The starting design was a 92-residue minibinder modelled against a protein adenylyltransferase, whose sequence here may represent a single domain. All structures and effects on binding described below were computed, and none was measured.

Target sequence: MNEQMRSAREKVRGILQKNGIKRAAFFGSIVRGEMTDESDIDILIEFEGRKSLLDLAGLKLDLEDALQRRVDLLTYRSLHPMLKDRILAEQVQIL

Starting binder sequence: SKIKRITKRIIKVIKKDTFKTESQKRRIIKILEKFQKLEKQDGGSTSDSFEILLEWLEDLVDIFENGKNVSDAVIDALLDIVERQVKQFMAQ

Here is the predicted structure of the unmutated complex.
Amino acid sequence: MNEQMRSAREKVRGILQKNGIKRAAFFGSIVRGEMTDESDIDILIEFEGRKSLLDLAGLKLDLEDALQRRVDLLTYRSLHPMLKDRILAEQVQIL
Amino acid sequence: SKIKRITKRIIKVIKKDTFKTESQKRRIIKILEKFQKLEKQDGGSTSDSFEILLEWLEDLVDIFENGKNVSDAVIDALLDIVERQVKQFMAQ
Repeated sequence: MNEQMRSAREKVRGILQKNGIKRAAFFGSIVRGEMTDESDIDILIEFEGRKSLLDLAGLKLDLEDALQRRVDLLTYRSLHPMLKDRILAEQVQIL
Repeated sequence: SKIKRITKRIIKVIKKDTFKTESQKRRIIKILEKFQKLEKQDGGSTSDSFEILLEWLEDLVDIFENGKNVSDAVIDALLDIVERQVKQFMAQ
């Protein structure tokens, strides 16, 4: 895990746990070491139980405030089957 | 179809000029167009993950219809989430 990921994980773990997140992972440019100053942070999440789209929006805003960067959220349940293997192969666990 | 019903609802929302920005209105129209394209592409057949996406589209439209008390920041976050989810399906 690179230093950017380690720092980001430290900032978000409490927020994710507080919001009923069962598991979470980084994927995308942060895990590939390809982040620029303008890169969004890609986070894959799984809720414990059922959560609304509004819950996701609140979580996104809380994560962005903590990271001072834009966050792109995806959920494991809504992943397109053809992308699932690729994303799961590169993901780095947060929770 | 679910997408046809949602289309009628979005048209009503767009005609209201009360509490959503023109940028936000354009974004939801673009999202809907992508859903329409995906439905045609699959011939109306859907995966479990696409059904979840349709549920989120309905939630988004509900918020647009009723969301006078929802901040621009929350609306933008909702649009970002749905746009990102649709993008993964379009990339196939």

The binder lay against the target through its third and fourth helices. On helix 3, Ile52 met target Arg77 and Ser78, while Trp56, Asp59 and Ile63 bordered the target's Leu53, Leu54 and Leu56. On helix 4, Ala77, Leu78, Ile81 and Val82 covered the target helix running from Leu53 to Leu61, and Asp80 formed a salt bridge with its Lys60. Further along, Arg84 rested on the target strand bearing Asp72 and Leu74, and Gln85, Gln88, Phe89 and Gln92 reached the region around target His80. Each variant was built from, and compared with, the best design so far, called the working design.

The first variant, Arg84 to Lys, left predicted affinity about the same. Arginine had lain against target Asp72 and Leu74, whereas lysine gave up the leucine and formed salt bridges with Asp42 and Asp72. Either basic side chain seemed to suit this acidic patch, and the starting design was retained.

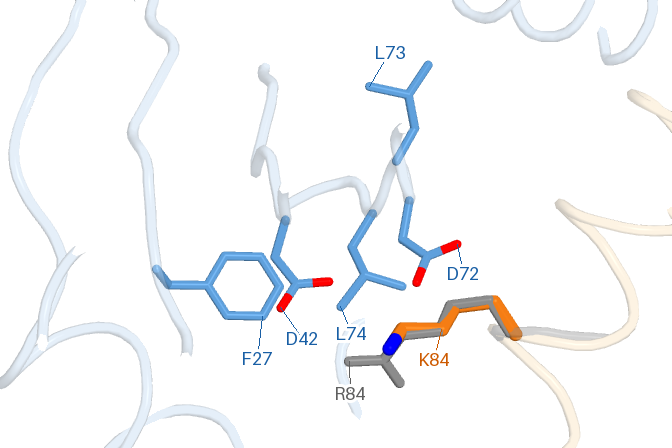
Binder Arg84 to Lys near target Asp42, Asp72 and Leu74, with the old side chain gray, the new one orange and target residues blue. In every panel, a dashed line is a polar contact in that particular model; only those that persist from model to model count as bonds in the text.

Combining Ile52 to Lys, Asp59 to Gly and Arg84 to Lys was predicted to be tolerated, without displacing the working design. Lys52 lost target Ser78 and brought a like charge close to Arg77, and Gly59 scarcely reached Leu53. Lys84 again paired with the target aspartates, and binder Glu55 with target Arg77, which may have offset those changes.

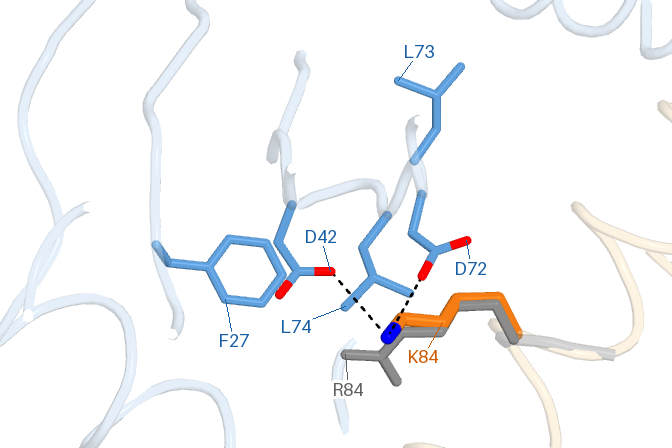
Binder Arg84 to Lys near target Asp42, Asp72 and Leu74.

With Leu60 to Tyr, Ala77 to Arg and Gln88 to Ile, the modelled interface deteriorated. Arg77 kept alanine's contacts and added a salt bridge to target Glu64, but binder Asp80 lost its own to Lys60. Ile88 could not reproduce glutamine's hydrogen bonds to the backbone of target Ser78 and His80, and Tyr60 found no stable partner.

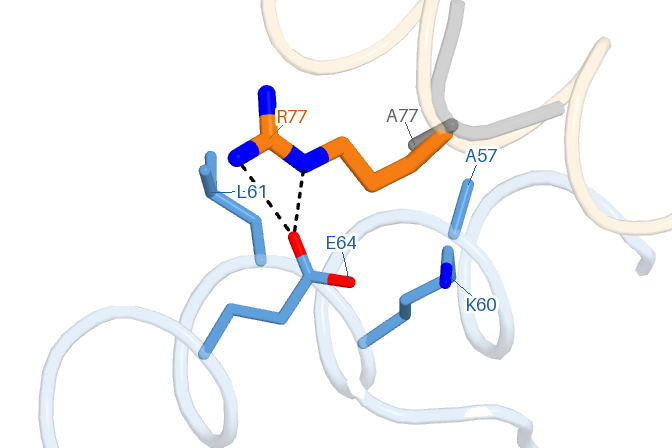
Binder Ala77 to Arg near target Ala57, Lys60, Leu61 and Glu64.

Predicted affinity decreased sharply for Ile52 to Val, Ala77 to Gly and Ile81 to Thr. Val52 preserved isoleucine's contacts. Gly77, however, largely withdrew from target Ala57, Lys60 and Leu61, and the smaller, more polar Thr81 kept Leu53 and Leu56 but lost Ala57 and Lys60. Together these replacements probably left the same stretch of target helix poorly covered.

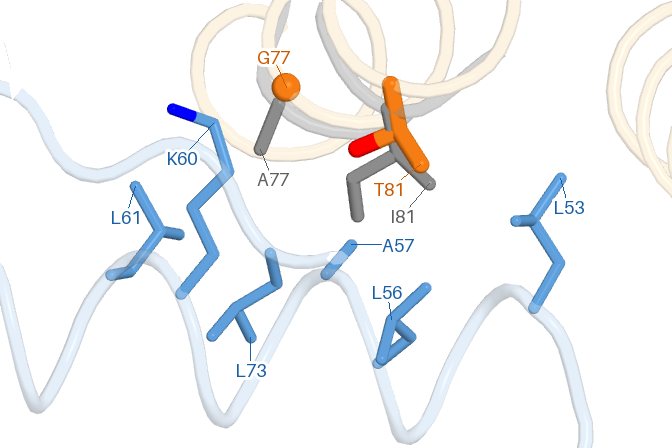
Binder Ile81 to Thr and Ala77 to Gly near target Leu53, Leu56, Ala57, Lys60 and Leu61.

Ala77 to Gly on its own was predicted to be damaging, though less so than the preceding combination. Without the methyl group, the residue only grazed target Ala57 and Lys60 and no longer met Leu61. Alanine apparently filled a small space between the helices, and glycine also tends to destabilize a helix.

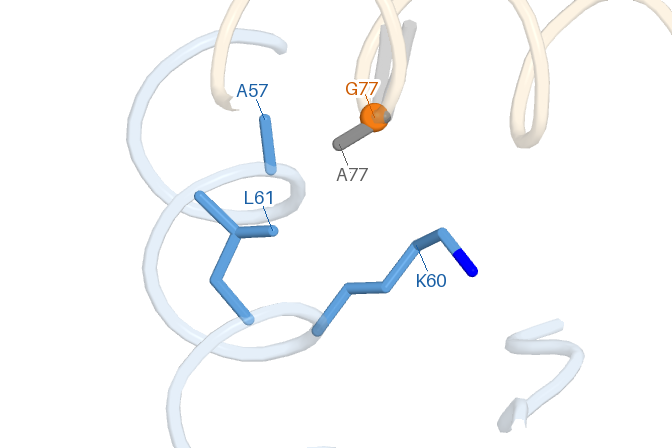
Binder Ala77 to Gly near target Ala57, Lys60 and Leu61.

The single replacement Leu60 to Tyr decreased predicted affinity. Tyrosine pressed against target Leu53, which leucine had hardly reached, but binder Asp59 lost Leu53 and binder Leu78 lost Leu54. The bulkier ring may have disturbed its neighbours' fit.

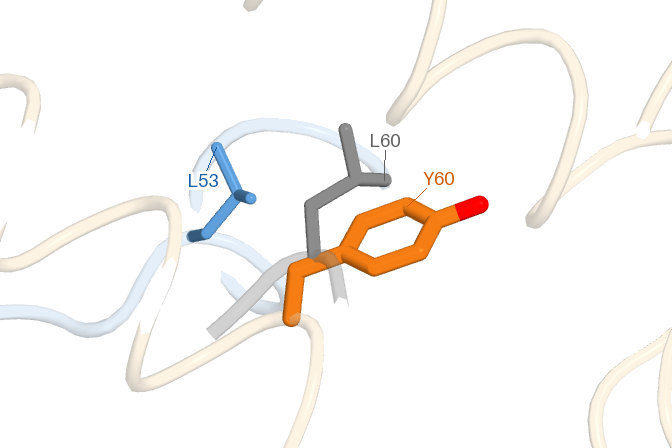
Binder Leu60 to Tyr near target Leu53.

Ala77 to Ser, Arg84 to Asp and Gln92 to Glu caused a large deterioration of the modelled interface. Ser77 hydrogen-bonded to the backbone of target Ala57 but lost Lys60, and Glu92 kept His80 but lost Met82. Asp84 paired with target Arg70 while placing a negative charge beside Asp72. That repulsion was a plausible contributor, although it was not tested separately.

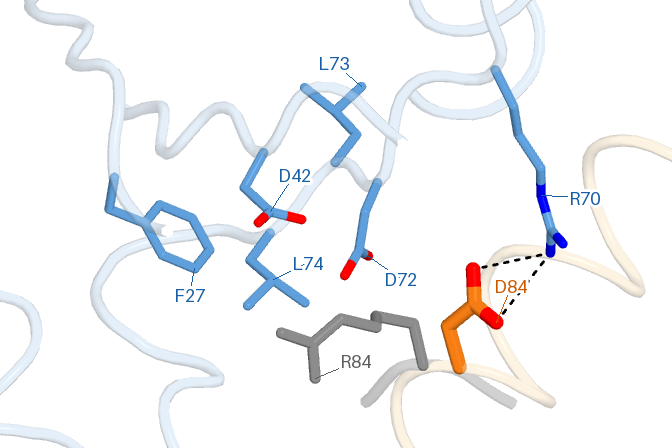
Binder Arg84 to Asp near target Asp42, Arg70, Asp72 and Leu74.

The set Ala73 to Met, Ala77 to Val and Arg84 to Gln was predicted to be damaging. Met73 made no lasting target contact, and Val77 touched the same residues as alanine. Gln84 stayed beside target Asp72 without a complementary charge and lost Leu74. The salt bridge from binder Asp80 to target Lys60 also disappeared.

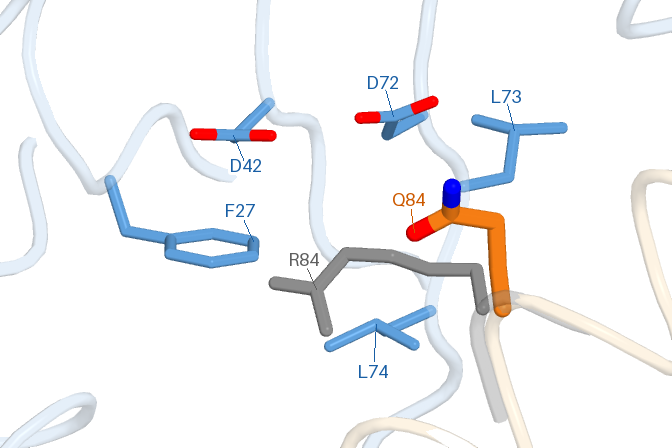
Binder Arg84 to Gln near target Asp42, Asp72 and Leu74.

Ala77 to Trp was predicted to be severely damaging. The complex could not be modelled with confidence, so no new contacts could be assigned. The space that alanine occupied against target Ala57, Lys60 and Leu61 was most likely too tight for an indole ring.

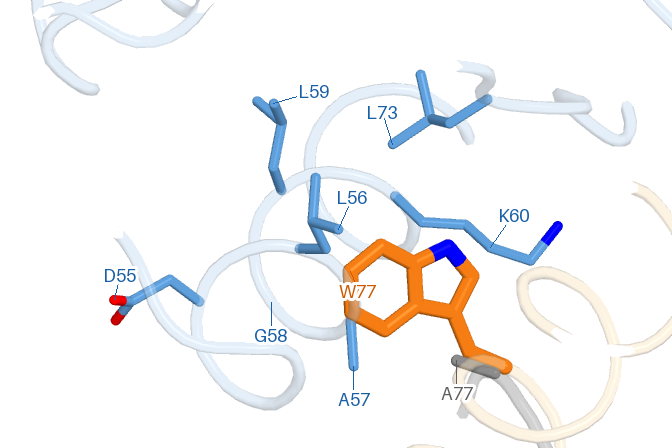
Binder Ala77 to Trp, laid onto the earlier design's pose, near target Leu56, Ala57, Lys60 and Leu73.

With Leu78 to Met, predicted affinity increased. Methionine kept target Leu53 and Leu54, though not Ala57 in this model. Nearby, binder Asp59 gained a hydrogen bond to the backbone of Leu53, and Trp56 reached target Ser78, while Gln88 lost its bond to that serine. The flexible, unbranched side chain may have let the helices settle more comfortably around the leucines. This variant became the working design.

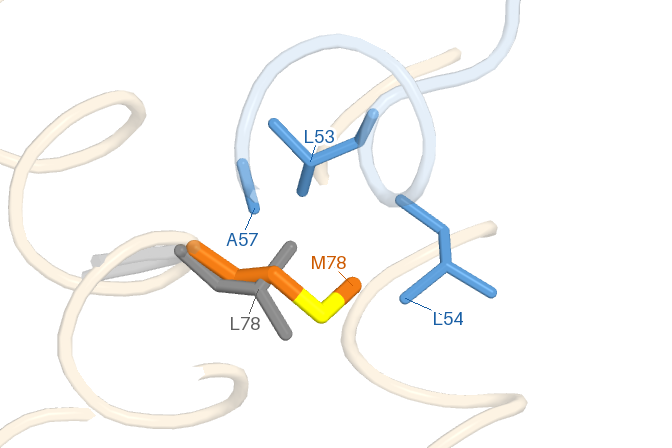
Binder Leu78 to Met near target Leu53, Leu54 and Ala57.

The modelled interface deteriorated when Ala77 to Thr, Met78 to Leu and Gln88 to Ile were introduced together. Thr77 retained alanine's partners, but neighbouring Asp80 came away from target Lys60. Leu78 undid the previous gain and exchanged target Leu54 for Ala57, while Ile88 lost Leu79 and the hydrogen bond to the His80 backbone. The cost could not be divided among them.

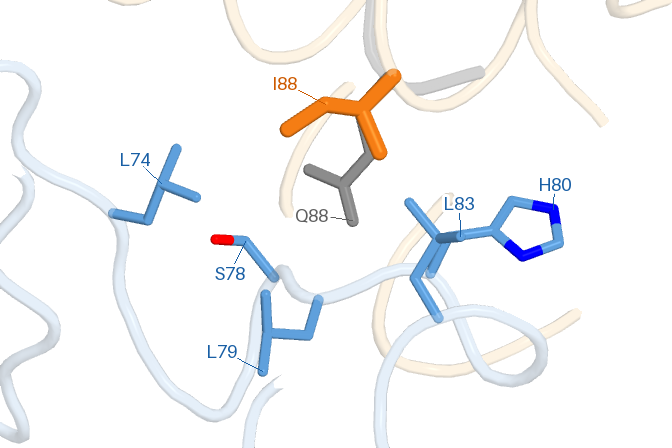
Binder Gln88 to Ile near target Leu79, His80 and Leu83.

Ile63 to Leu, Met78 to Ser and Phe89 to Pro lowered predicted affinity. Leu63 only brushed the target, and the small, polar Ser78 kept target Leu53 but uncovered Leu54. Pro89 still met target His80, yet binder Gln92 lost both His80 and Met82, possibly because proline distorted the end of helix 4.

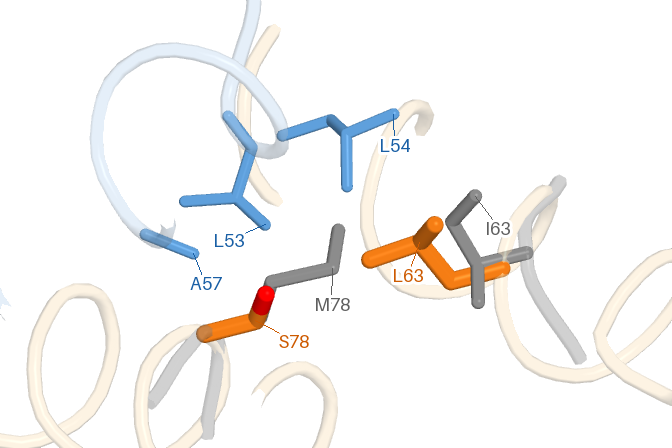
Binder Met78 to Ser and Ile63 to Leu near target Leu53, Leu54 and Ala57.

A variant carrying Met78 to Leu, Gln85 to Met and Gln88 to Thr was predicted to be damaging. Met85 and Thr88 both lay against target Leu74, giving up the glutamines' hydrogen bonds to the backbone of Ser78 and His80, respectively. With leucine back at position 78, binder Asp59 also lacked its bond to target Leu53. Either the reversion or the loss of the amides could have been responsible.

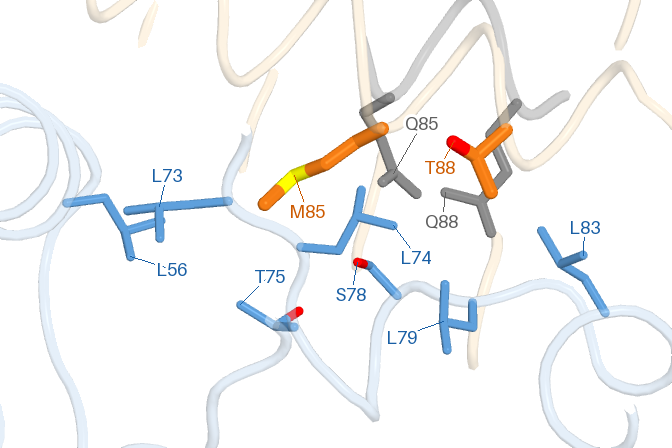
Binder Gln88 to Thr and Gln85 to Met near target Leu74, Ser78, Leu79 and Leu83.

Asp48 to Glu, Asp80 to Glu and Arg84 to Lys together improved the modelled interface. The longer Glu48 formed a salt bridge with target Arg77, which aspartate had barely reached. Glu80 maintained the pairing with target Lys60 and Arg70, despite approaching the like-charged Glu64. Lys84 kept the salt bridge to target Asp72 and added Asp40, but left Leu74, and binder Gln88 lost His80. Better charge matching probably explained the gain, although no replacement could be credited alone and Lys84 had earlier been neutral. All three were carried into the working design.

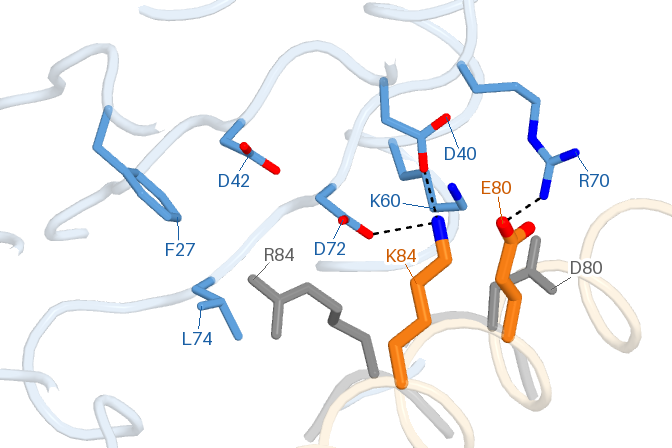
Binder Arg84 to Lys and Asp80 to Glu near target Asp40, Lys60, Arg70 and Asp72.

Ile52 to Val made little difference to predicted affinity and was not adopted. Valine still lay against target Arg77 and Ser78, and binder Glu55 gained a salt bridge to that arginine, suggesting that isoleucine's extra carbon was dispensable.

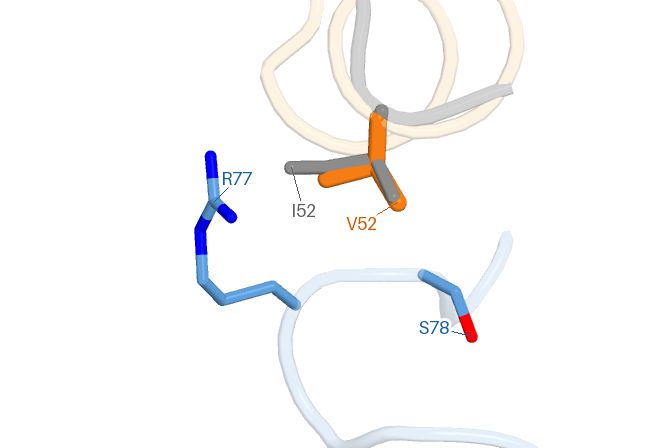
Binder Ile52 to Val near target Arg77 and Ser78.

For Ser47 to Thr, the modelled interface was essentially unchanged, and serine was kept. This loop residue had only skimmed target Pro81, and threonine made no consistent contact, as expected of a peripheral position.

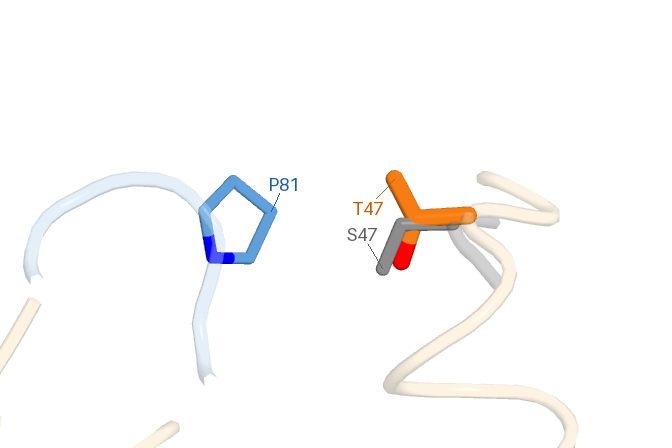
Binder Ser47 to Thr near target Pro81.

Predicted affinity decreased with Phe89 to Thr. Both residues touched target His80, so the contacts alone did not explain the result. An aromatic ring may simply cover the histidine better than a short, polar side chain.

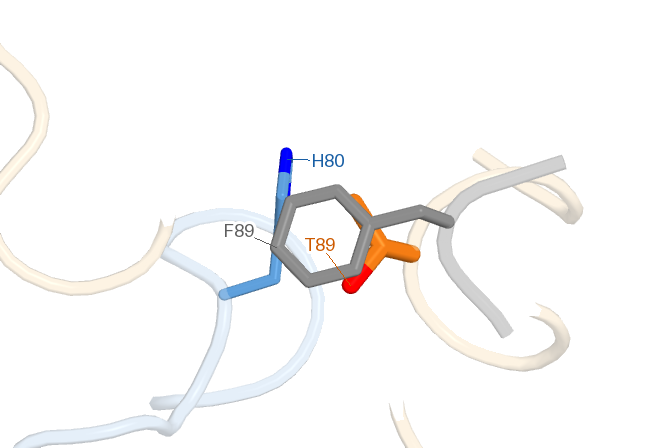
Binder Phe89 to Thr near target His80.

Ile52 to Thr was predicted to be tolerated but brought no advantage. Threonine kept target Ser78 and lost Arg77, and binder Lys84 parted from target Asp72. As with valine and lysine, the position appeared undemanding, and the working design stayed as it was.

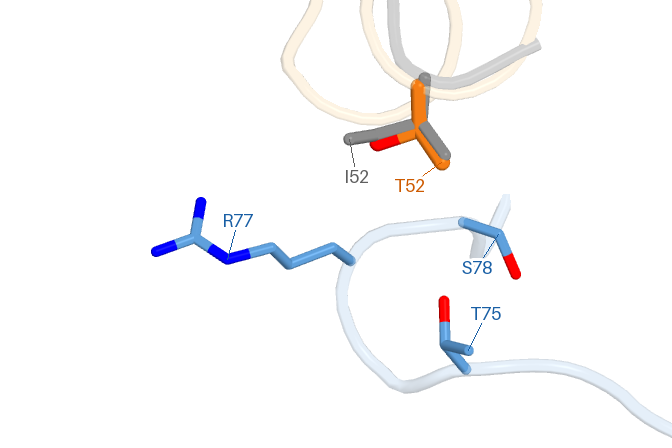
Binder Ile52 to Thr near target Thr75, Arg77 and Ser78.

The best design overall differed from the start by Asp48 to Glu, Leu78 to Met, Asp80 to Glu and Arg84 to Lys. Its predicted affinity was higher, and its interface was modelled with confidence.

Final binder sequence: SKIKRITKRIIKVIKKDTFKTESQKRRIIKILEKFQKLEKQDGGSTSESFEILLEWLEDLVDIFENGKNVSDAVIDAMLEIVEKQVKQFMAQ

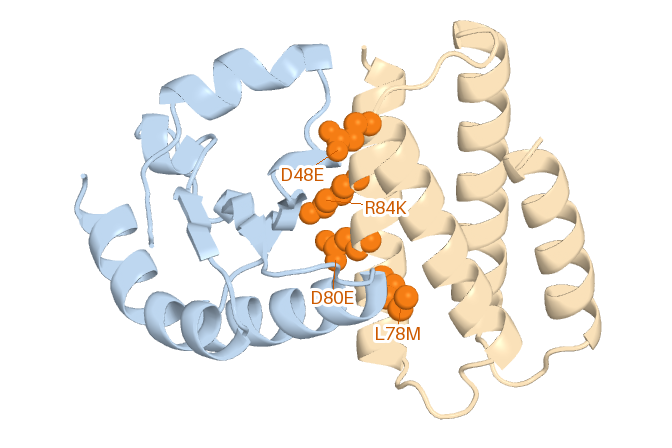
The final complex, with the target pale blue, the binder pale orange and side chains that differ from the start as orange spheres.

Overall, the predictions favored a closely fitted nonpolar core against the target helix from Leu53 to Leu61. Binder position 77 was best served by alanine: glycine and tryptophan were each damaging in the models, and every combination containing another residue there fared worse. Methionine was preferred to leucine at 78. Trp56 and Ile81 covered target Leu53 and Leu56, although neither was tested alone.

Around that core, the predictions favored complementary charges, with glutamate at binder 48 for target Arg77, glutamate at 80 for Lys60 and Arg70, and lysine or arginine at 84 for the patch around Asp72. Near target His80, they favored Phe89 and, on evidence from combinations only, the hydrogen-bonding glutamines at 85 and 88. Binder positions 47 and 52 accepted the replacements tried. The models argued against tyrosine at 60 and threonine at 89 and, less directly, against an acid at 84, proline at 89 and small polar residues at 78 or 81.